# Nanobody mutations against a T9SS type A sorting domain

An isoleucine in a target loop, with charged residues just before it, lay at the heart of this site, where all three of the nanobody's binding loops (CDRs) converged. The target was a T9SS type A sorting domain-containing protein from Chitinophagaceae, possibly just one domain of it.

Target sequence: MINEVLVNPDPFTNAFTLEINCNQNLHAIVRLINAEDRIVKLFSWYLLKGANITSIEDISSTVGGKCRLDVINQDGTLLHTIDVTQSN

Starting nanobody: QVQLQESGGGLVQAGGSLRLSCVASGRTPNVDFMVWFRQAPGKERKFVAAIYGDYKVYAESVKGRFTISRDNAKNTVHLQMNSLKPEDTAVYYCHSDDYKTGEEYWGKGTQVTVSS

Here is the predicted structure of the unmutated complex.
């Protein structure tokens, strides 16, 4: 379902561009979990076959570090997870 | 162990309203992320709405009709369903996952039937 998930820049400071490449249309829930294990972005996205690009902005953190981005299918299945790094 | 229990389902005519509740009980240290799913007969389970703190996310098919909310004092999440349509007929499940440990929690579901 998901061919790849790309984040630029990585490390990021307070924003990044998210690209999700998929081989079919699907409804997704996207969550970004910061280094303190808190969800700091949560949204739905109807992904089209091919490349899908959006900006994730205003990502606040009191501590930089390893974050996790999860892509969840509309049936609740975790489709993809990647680590991304926030610089402080 | 976390246990989730839904309530508030029933039979309602099109255009009507129902309010679902999901109560979390047991050891509940990380049930802050709560999601409603629904599954119609013969169909795949589909996302309806999610809540985490102030974040609320809705499937496009329910935006403007359904509202998710949370009562943290009672460990309860609600789904207010207005302007119901026959296509909303499904078993509604509440769900949470502890994304730190990977543990998942599902309720047993509550039936919603919307007659035309």
């Amino acid at each position: 379902m998901i061919n790849e998930v790309l984040v630029n820049p990585d490390p990021f400071t307070n924003a990044f561009t998210l690209e999700i490449n998929c081989n079919q249309n699907l409804h997704a829930i996207v969550r970004l979990i910061n280094a303190e294990d808190r969800i700091v972005k949560l949204f739905s996205w109807y992904l089209l076959k091919g490349a899908n690009i959006t900006s994730i902005e205003d990502i606040s953190s009191t501590v930089g570090g390893k974050c996790r981005l999860d892509v969840i299918n509309q049936d609740g299945t975790l489709l993809h997870t990647i680590d991304v790094t926030q610089s402080n | 162990q976390v246990q989730l229990q839904e309530s508030g389902g029933g039979l309602v005519q099109a255009g009507g309203s129902l309010r679902l509740s999901c109560v979390a009980s047991g050891r509940t240290p990380n049930v802050d992320f709560m999601v409603w799913f629904r599954q119609a007969p013969g169909k795949e389970r589909k996302f309806v709405a999610a809540i985490y703190g102030d974040y609320k996310v809705y499937a496009e098919s329910v935006k403007g009709r359904f509202t998710i909310s949370r009562d943290n004092a009672k460990n309860t999440v609600h789904l207010q369903m207005n302007s119901l349509k026959p296509e909303d007929t499904a078993v509604y499940y509440c769900h949470s996952d502890d994304y730190k440990t990977g543990e998942e929690y599902w309720g047993k579901g509550t039936q919603v039937t919307v007659s035309s």

Every structure and every effect on binding was a judgement from computer modelling, and none was measured. Numbering runs sequentially along each chain rather than following an antibody scheme.

The isoleucine, target Ile39, touched binder Phe33 in CDR1, Tyr52 in CDR2 and Tyr99 in CDR3. The rest of CDR2 followed the target strand from Val40 to Ser44, while the framework met the target loop from Gln74 to Gly76. Each design was made from, and compared with, the reference: the best design so far, initially the starting nanobody.

## F33M/Y52K

With F33M/Y52K in place, the reference was predicted to remain by far the better binder. Binder Phe33 had rested against target Ile39 and Leu42, while Tyr52 had touched Ile39 and hydrogen-bonded to its backbone. With flexible chains replacing both rings, and a charge beside this hydrophobic patch, the model found no reliable binding arrangement.

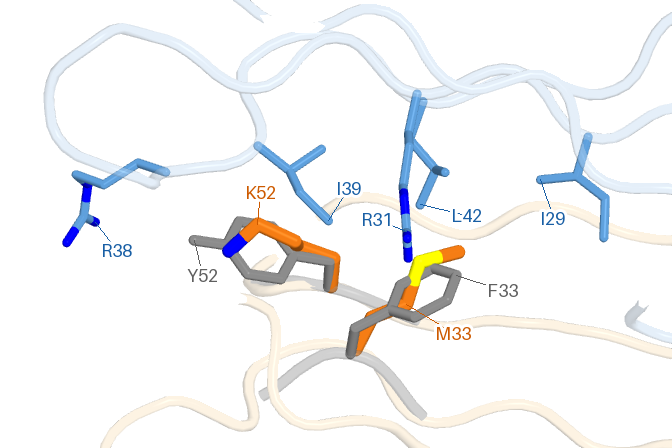
F33M/Y52K laid onto the earlier design's pose near target Ile39 and Leu42, with old side chains gray, new ones orange and target residues blue. Each close-up shows one of several predicted models, with close polar atoms joined by dashes; a bond that most other predictions lack is treated as absent in the text.

## Y52M/Y99A

Under Y52M/Y99A, predicted affinity fell steeply. Binder Tyr99 had spread across target Arg31, Ile33, Asp37 and Ile39, hydrogen-bonding to the Asp37 backbone and, through its own backbone, to Arg68. Alanine could not cover that surface, and methionine lacked the hydroxyl of Tyr52. No dependable complex emerged, and either loss could have been responsible.

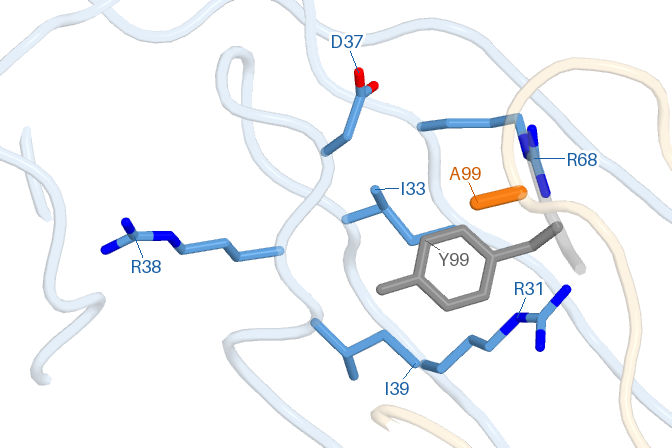
Y99A near target Arg31, Ile33, Asp37 and Ile39.

## V57Q

Next came V57Q, which sharply lowered predicted affinity relative to the reference. Binder Val57 in CDR2 had nestled against target Leu42, Phe43 and Ser44. Glutamine left the placement of the nanobody uncertain, suggesting that a longer, polar chain suited this stretch of strand poorly.

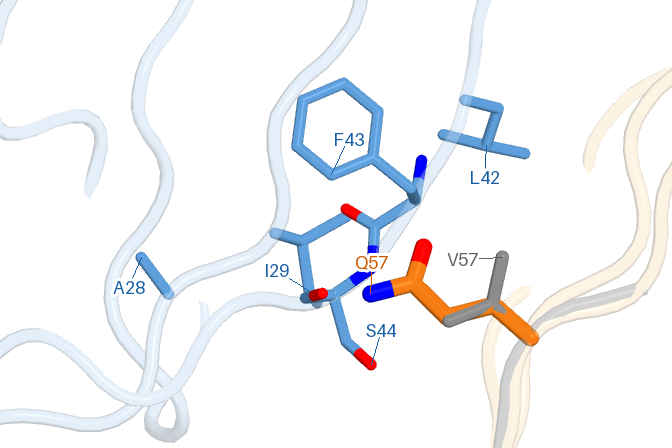
V57Q laid onto the earlier design's pose beside target Leu42, Phe43 and Ser44.

## E103L

With E103L, the reference was roughly matched in predicted binding. Neither glutamate nor leucine at this CDR3 position touched the target consistently. Binder Lys46 in the framework gained contact with target Gln74, to no evident benefit, and the mutation was not kept.

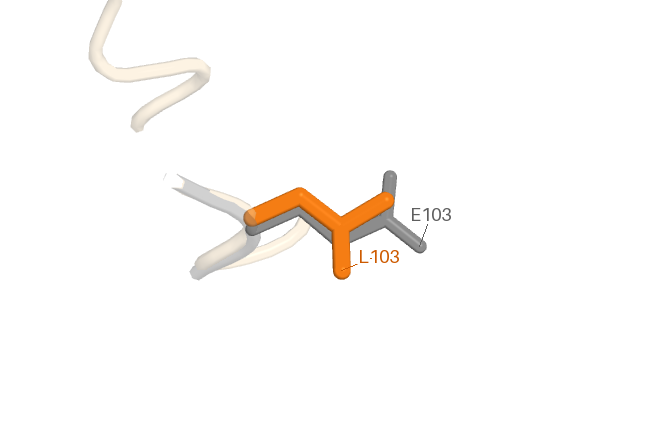
E103L, with no target residue close enough to be drawn.

## Y58A/D97R

Under Y58A/D97R, computed affinity dropped a long way. Binder Tyr58 in CDR2 had only grazed target Ser44, whereas Asp97 in CDR3 had formed a salt bridge with target Arg31. The variant could not be placed with confidence. Setting arginine against arginine was the likelier cause, although the loss of Tyr58 was not tested separately.

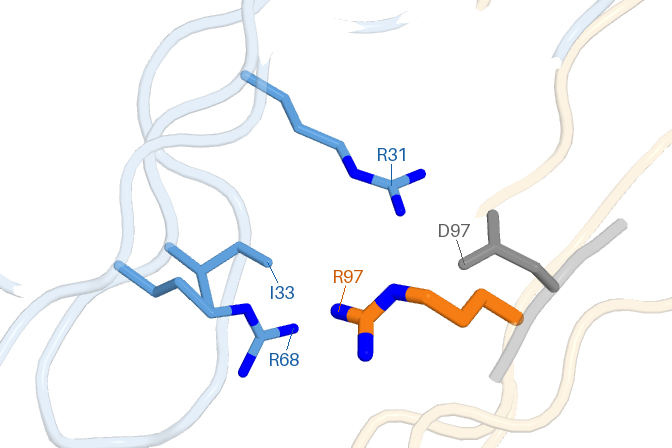
D97R near target Arg31, Ile33 and Arg68.

## F33M

F33M was then tried alone, and predicted affinity was greatly reduced. The contacts of binder Phe33 with target Ile39 and Leu42 gave way to an unresolved binding arrangement. Methionine is hydrophobic but more flexible than a ring, and in this background it apparently could not stand in for one.

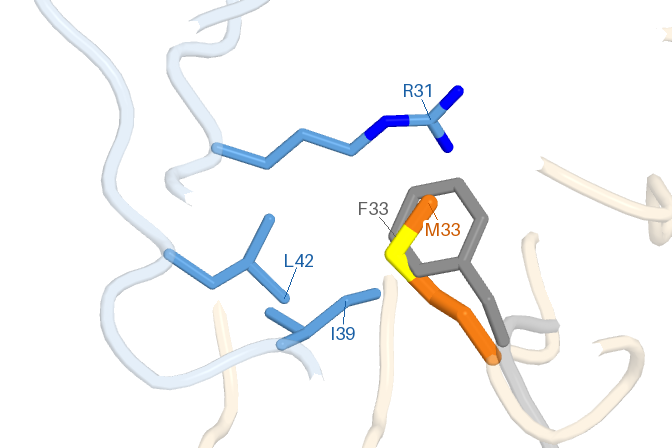
F33M near target Arg31, Ile39 and Leu42.

## Y55F/Y58F/Y99D/K100R

Given Y55F/Y58F/Y99D/K100R, the reference stayed the better predicted binder. Binder Phe55 still lay along target Val40, Lys41 and Leu42 but lost the hydrogen bond to the Val40 backbone. Phe58 still just brushed target Ser44, and Arg100 preserved the salt bridge from Lys100 to target Asp37.

The biggest change was at binder Asp99, which retained only its backbone hydrogen bond to target Arg68. Losing the tyrosine's broad coverage plausibly drove the decline.

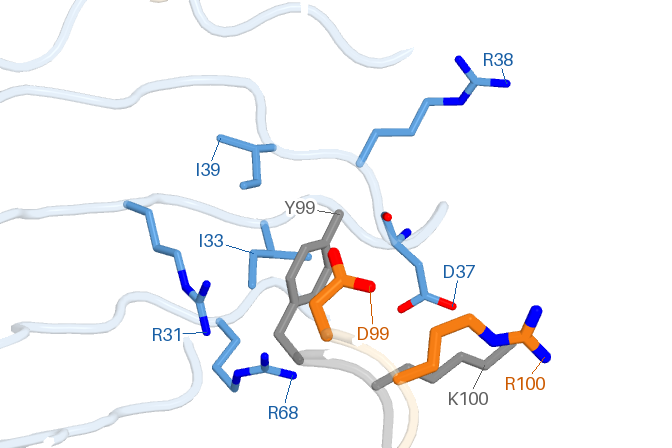
Y99D/K100R near target Arg31, Ile33, Asp37, Ile39 and Arg68.

## F33L/Y52N/V57I/Y99F

Under F33L/Y52N/V57I/Y99F, modelled affinity moved far downward. Binder Leu33 still touched target Ile39 and Leu42, but Asn52 lost the hydrogen bond to the Ile39 backbone. Binder Ile57 no longer reached target Ser44, and Phe99 lost both its packing and its hydrogen bond with target Asp37. Much of the hydrophobic contact survived, which hinted that the bonds to the target backbone mattered.

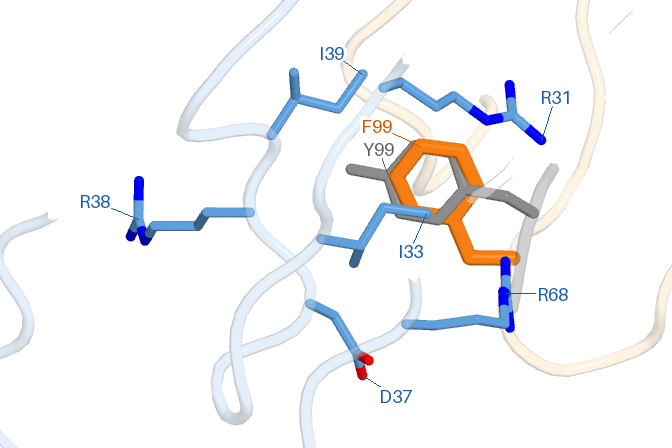
Y99F near target Arg31, Ile33, Asp37 and Ile39.

## F33P/Y99L

The next pair, F33P/Y99L, left predicted affinity far below that of the reference, with no trustworthy pose. Both binder rings had touched target Ile39. Proline may have distorted CDR1, while leucine lacked the reach and hydroxyl with which Tyr99 had engaged target Asp37.

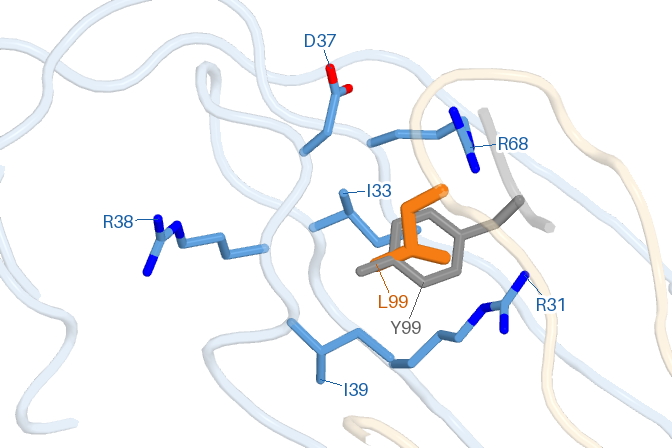
Y99L near target Ile33, Asp37 and Ile39.

## F33N/Y99K

With F33N/Y99K, the reference was expected to bind much better than the variant, for which no clear pose was found. Asparagine put a polar group where the binder had met target Ile39 and Leu42. Lysine brought positive charge toward target Arg31 and Arg68. Both looked chemically mismatched, but their effects could not be separated.

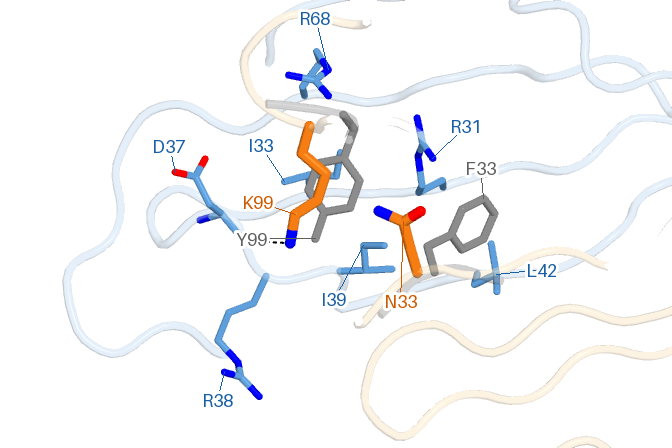
F33N/Y99K near target Arg31, Ile39, Leu42 and Arg68.

## F33M/K100R

Under F33M/K100R, predicted affinity fell heavily. This time a pose formed, with binder Met33 against target Ile39 and Leu42. Arg100 still touched target Asp37 but exchanged the salt bridge for a hydrogen bond to its backbone, and binder Tyr55 lost contact with target Lys41. These modest shifts did not explain so large a drop, though it echoed F33M alone.

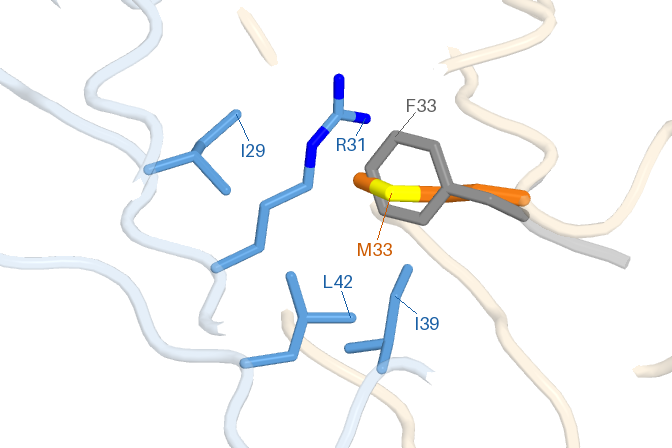
F33M near target Ile29, Arg31, Ile39 and Leu42.

## D97E/K100Y

D97E/K100Y came next and lowered computed affinity relative to the reference. Binder Glu97 kept the salt bridge with target Arg31. Tyr100 still touched target Asp37 but had no charge to pair with it, and binder Phe37 in the framework lost contact with target Gln74. The missing charge or the longer acid may have shifted the fit.

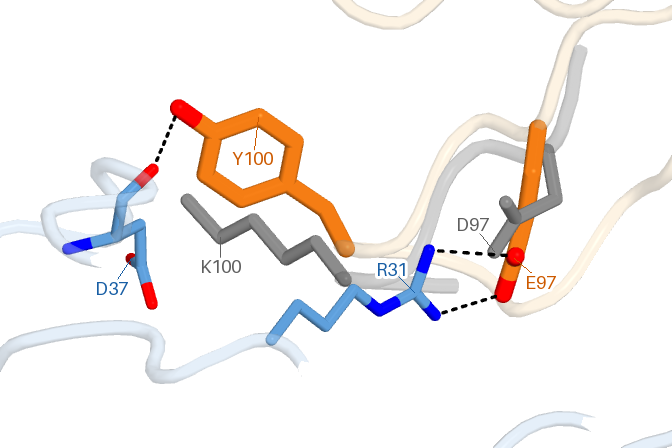
D97E/K100Y beside target Arg31 and Asp37.

## G53D/E104K

With G53D/E104K, the reference was outperformed in predicted binding. Neither original residue had held a steady contact with the target. Binder Asp53 in CDR2 now formed a salt bridge with target Arg38, while Lys104 in CDR3 sat near the like charge of target Arg31. The new bridge was the more plausible source of the gain, though it was not isolated. Both mutations were carried into the new reference.

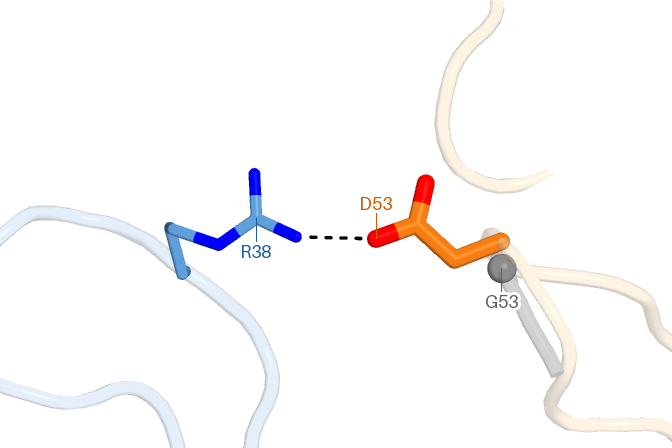
G53D beside target Arg38.

## F33V/Y52K/Y55P/Y58S

Under F33V/Y52K/Y55P/Y58S, expected affinity sank far below the new reference, and no convincing complex formed. The binder gave up the rings that had covered target Ile39 through Leu42, along with the one skimming Ser44. Lys52 might also have repelled target Arg38, and proline could have bent CDR2. No single cause could be picked out.

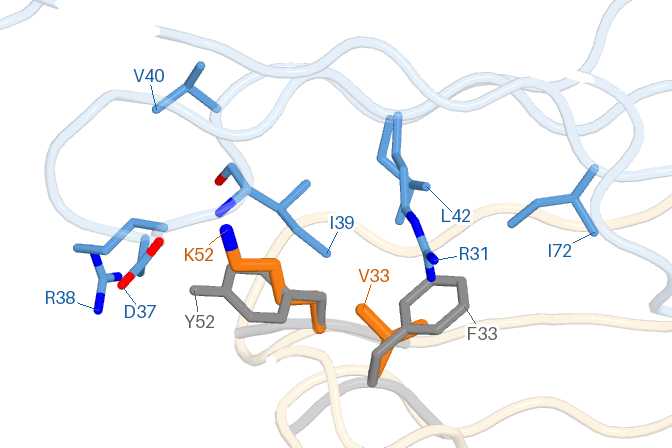
F33V/Y52K laid onto the earlier design's pose near target Arg38, Ile39 and Leu42.

## Y52F/K104R

For Y52F/K104R, predicted affinity was sharply lowered. Binder Phe52 still touched target Ile39 but, lacking a hydroxyl, lost the hydrogen bond to its backbone. At binder position 104, the close approach to target Arg31 gave way to a hydrogen bond with the target Gly76 backbone. That change looked benign, so suspicion fell on the missing hydroxyl, without proof.

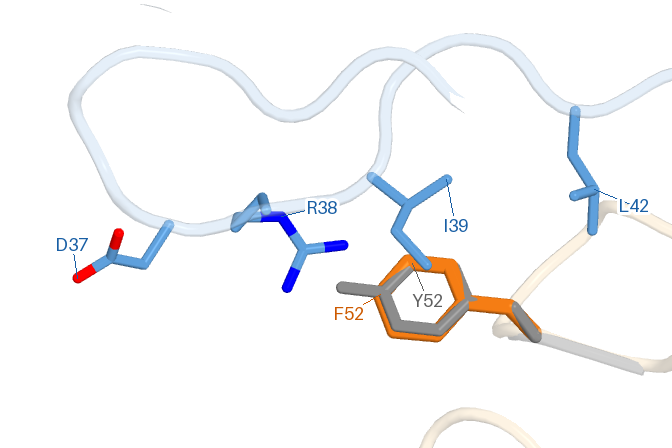
Y52F near target Asp37, Arg38, Ile39 and Leu42.

## Y55F/V57T/D97S/K100Q

With Y55F/V57T/D97S/K100Q, the reference remained much the stronger predicted binder, and the variant's pose was unresolved. Binder Ser97 could not form a salt bridge with target Arg31, and Gln100 removed the positive charge beside target Asp37. Along the target strand, Thr57 added polarity near Leu42, while Phe55 lacked the hydroxyl for bonding to Val40. The losses may have compounded.

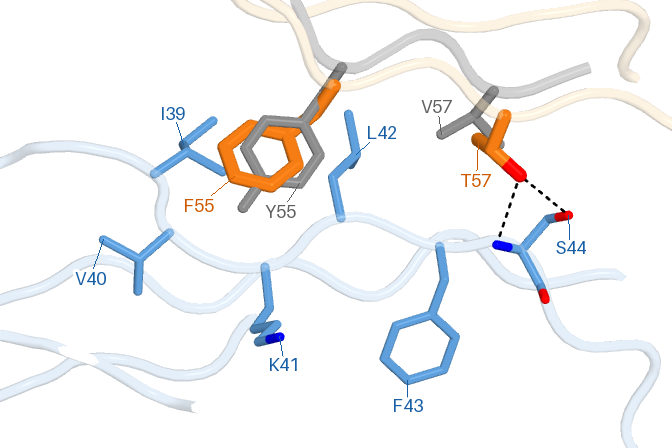
Y55F/V57T along target Val40, Lys41, Leu42, Phe43 and Ser44.

## F33A/D53G

Under F33A/D53G, modelled affinity declined steeply, and no firm pose remained. Alanine removed most of the binder side chain facing target Ile39 and Leu42, and glycine undid the salt bridge to target Arg38. The starting nanobody had docked with Gly53, so the cavity at binder position 33 seemed the likelier reason for losing the pose.

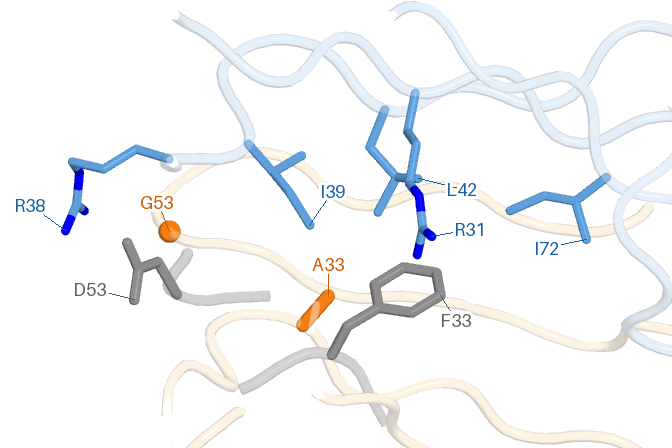
F33A/D53G near target Arg38, Ile39 and Leu42.

## Y55L

Y55L followed, and it raised predicted affinity above the reference. Binder Leu55 gave up the hydrogen bond to target Val40 and the contact with Lys41, but still touched Val40 and Leu42 and now reached Ile39. Binder Tyr52 gained contact with target Arg38, while Lys100 drew back from target Asp37.

A compact hydrophobic side chain apparently fitted this patch well enough to outweigh the lost bond. Y55L joined G53D/E104K in the reference.

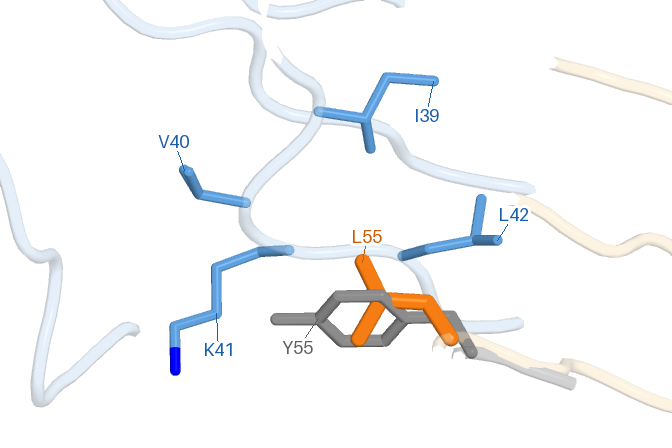
Y55L against target Ile39, Val40, Lys41 and Leu42.

## V31D/F33M/K56I/K100R

With V31D/F33M/K56I/K100R, the reference was surpassed in predicted binding, and all four mutations were kept. Binder positions 31 and 56 had no steady target contact before or after. Met33 maintained the packing against target Ile39 and Leu42. Where Lys100 had only skimmed target Asp37, Arg100 lay against it and hydrogen-bonded to its backbone. Binder Lys104 also gained a hydrogen bond to the target Gly76 backbone.

F33M/K100R had fared badly in the starting nanobody, so its effect evidently depended on the surrounding sequence. Asp31 and Ile56 made the binder less positive, which might have suited an arginine-rich site, but no single mutation could be credited.

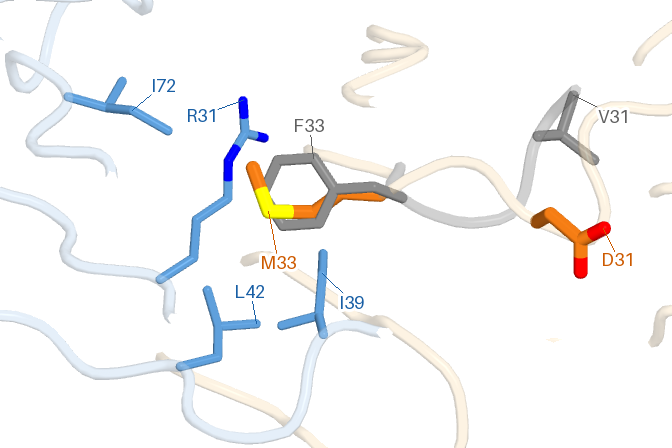
V31D/F33M near target Arg31, Ile39, Leu42 and Ile72.

## The resulting nanobody

The best design carried V31D/F33M/G53D/Y55L/K56I/K100R/E104K. Its interface was modelled with confidence, and it was predicted to bind far better than the starting nanobody.

Final sequence: QVQLQESGGGLVQAGGSLRLSCVASGRTPNDDMMVWFRQAPGKERKFVAAIYDDLIVYAESVKGRFTISRDNAKNTVHLQMNSLKPEDTAVYYCHSDDYRTGEKYWGKGTQVTVSS

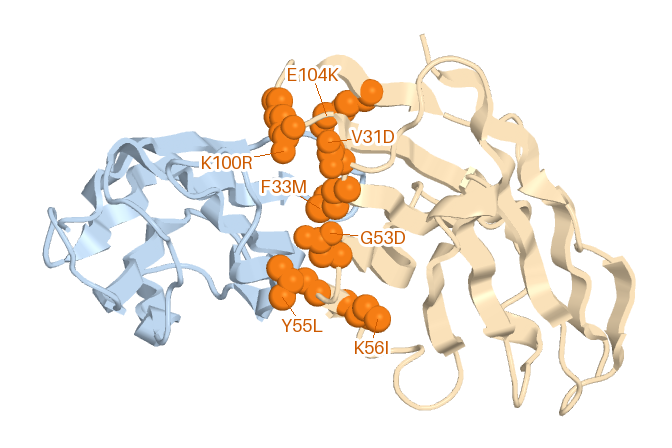
The whole final complex, with the target pale blue, the binder pale orange and the side chains that differ from the start as orange spheres.

## What the target wanted from a binder

The predictions favored hydrophobic cover over target Ile39 and the strand beyond it, with leucine at binder position 55 and valine at 57. Binder position 33 suited phenylalanine, with methionine succeeding only in the final background. Tyrosines at binder positions 52 and 99 combined packing with hydrogen bonds to the target backbone. Every design replacing either scored lower, although always alongside other mutations.

Around that core, the predictions favored acids at binder positions 53 and 97, facing target Arg38 and Arg31, and a long basic side chain at 100, beside target Asp37. Binder framework residues Phe37, Arg45, Lys46 and Phe47 held the target loop from Gln74 to Gly76, joined by Lys104, though those framework positions were never varied.

The changes to avoid, on these predictions, were small or polar residues at binder position 33, glutamine at 57, loss of either key tyrosine, and removal or reversal of the negative charge facing target Arg31.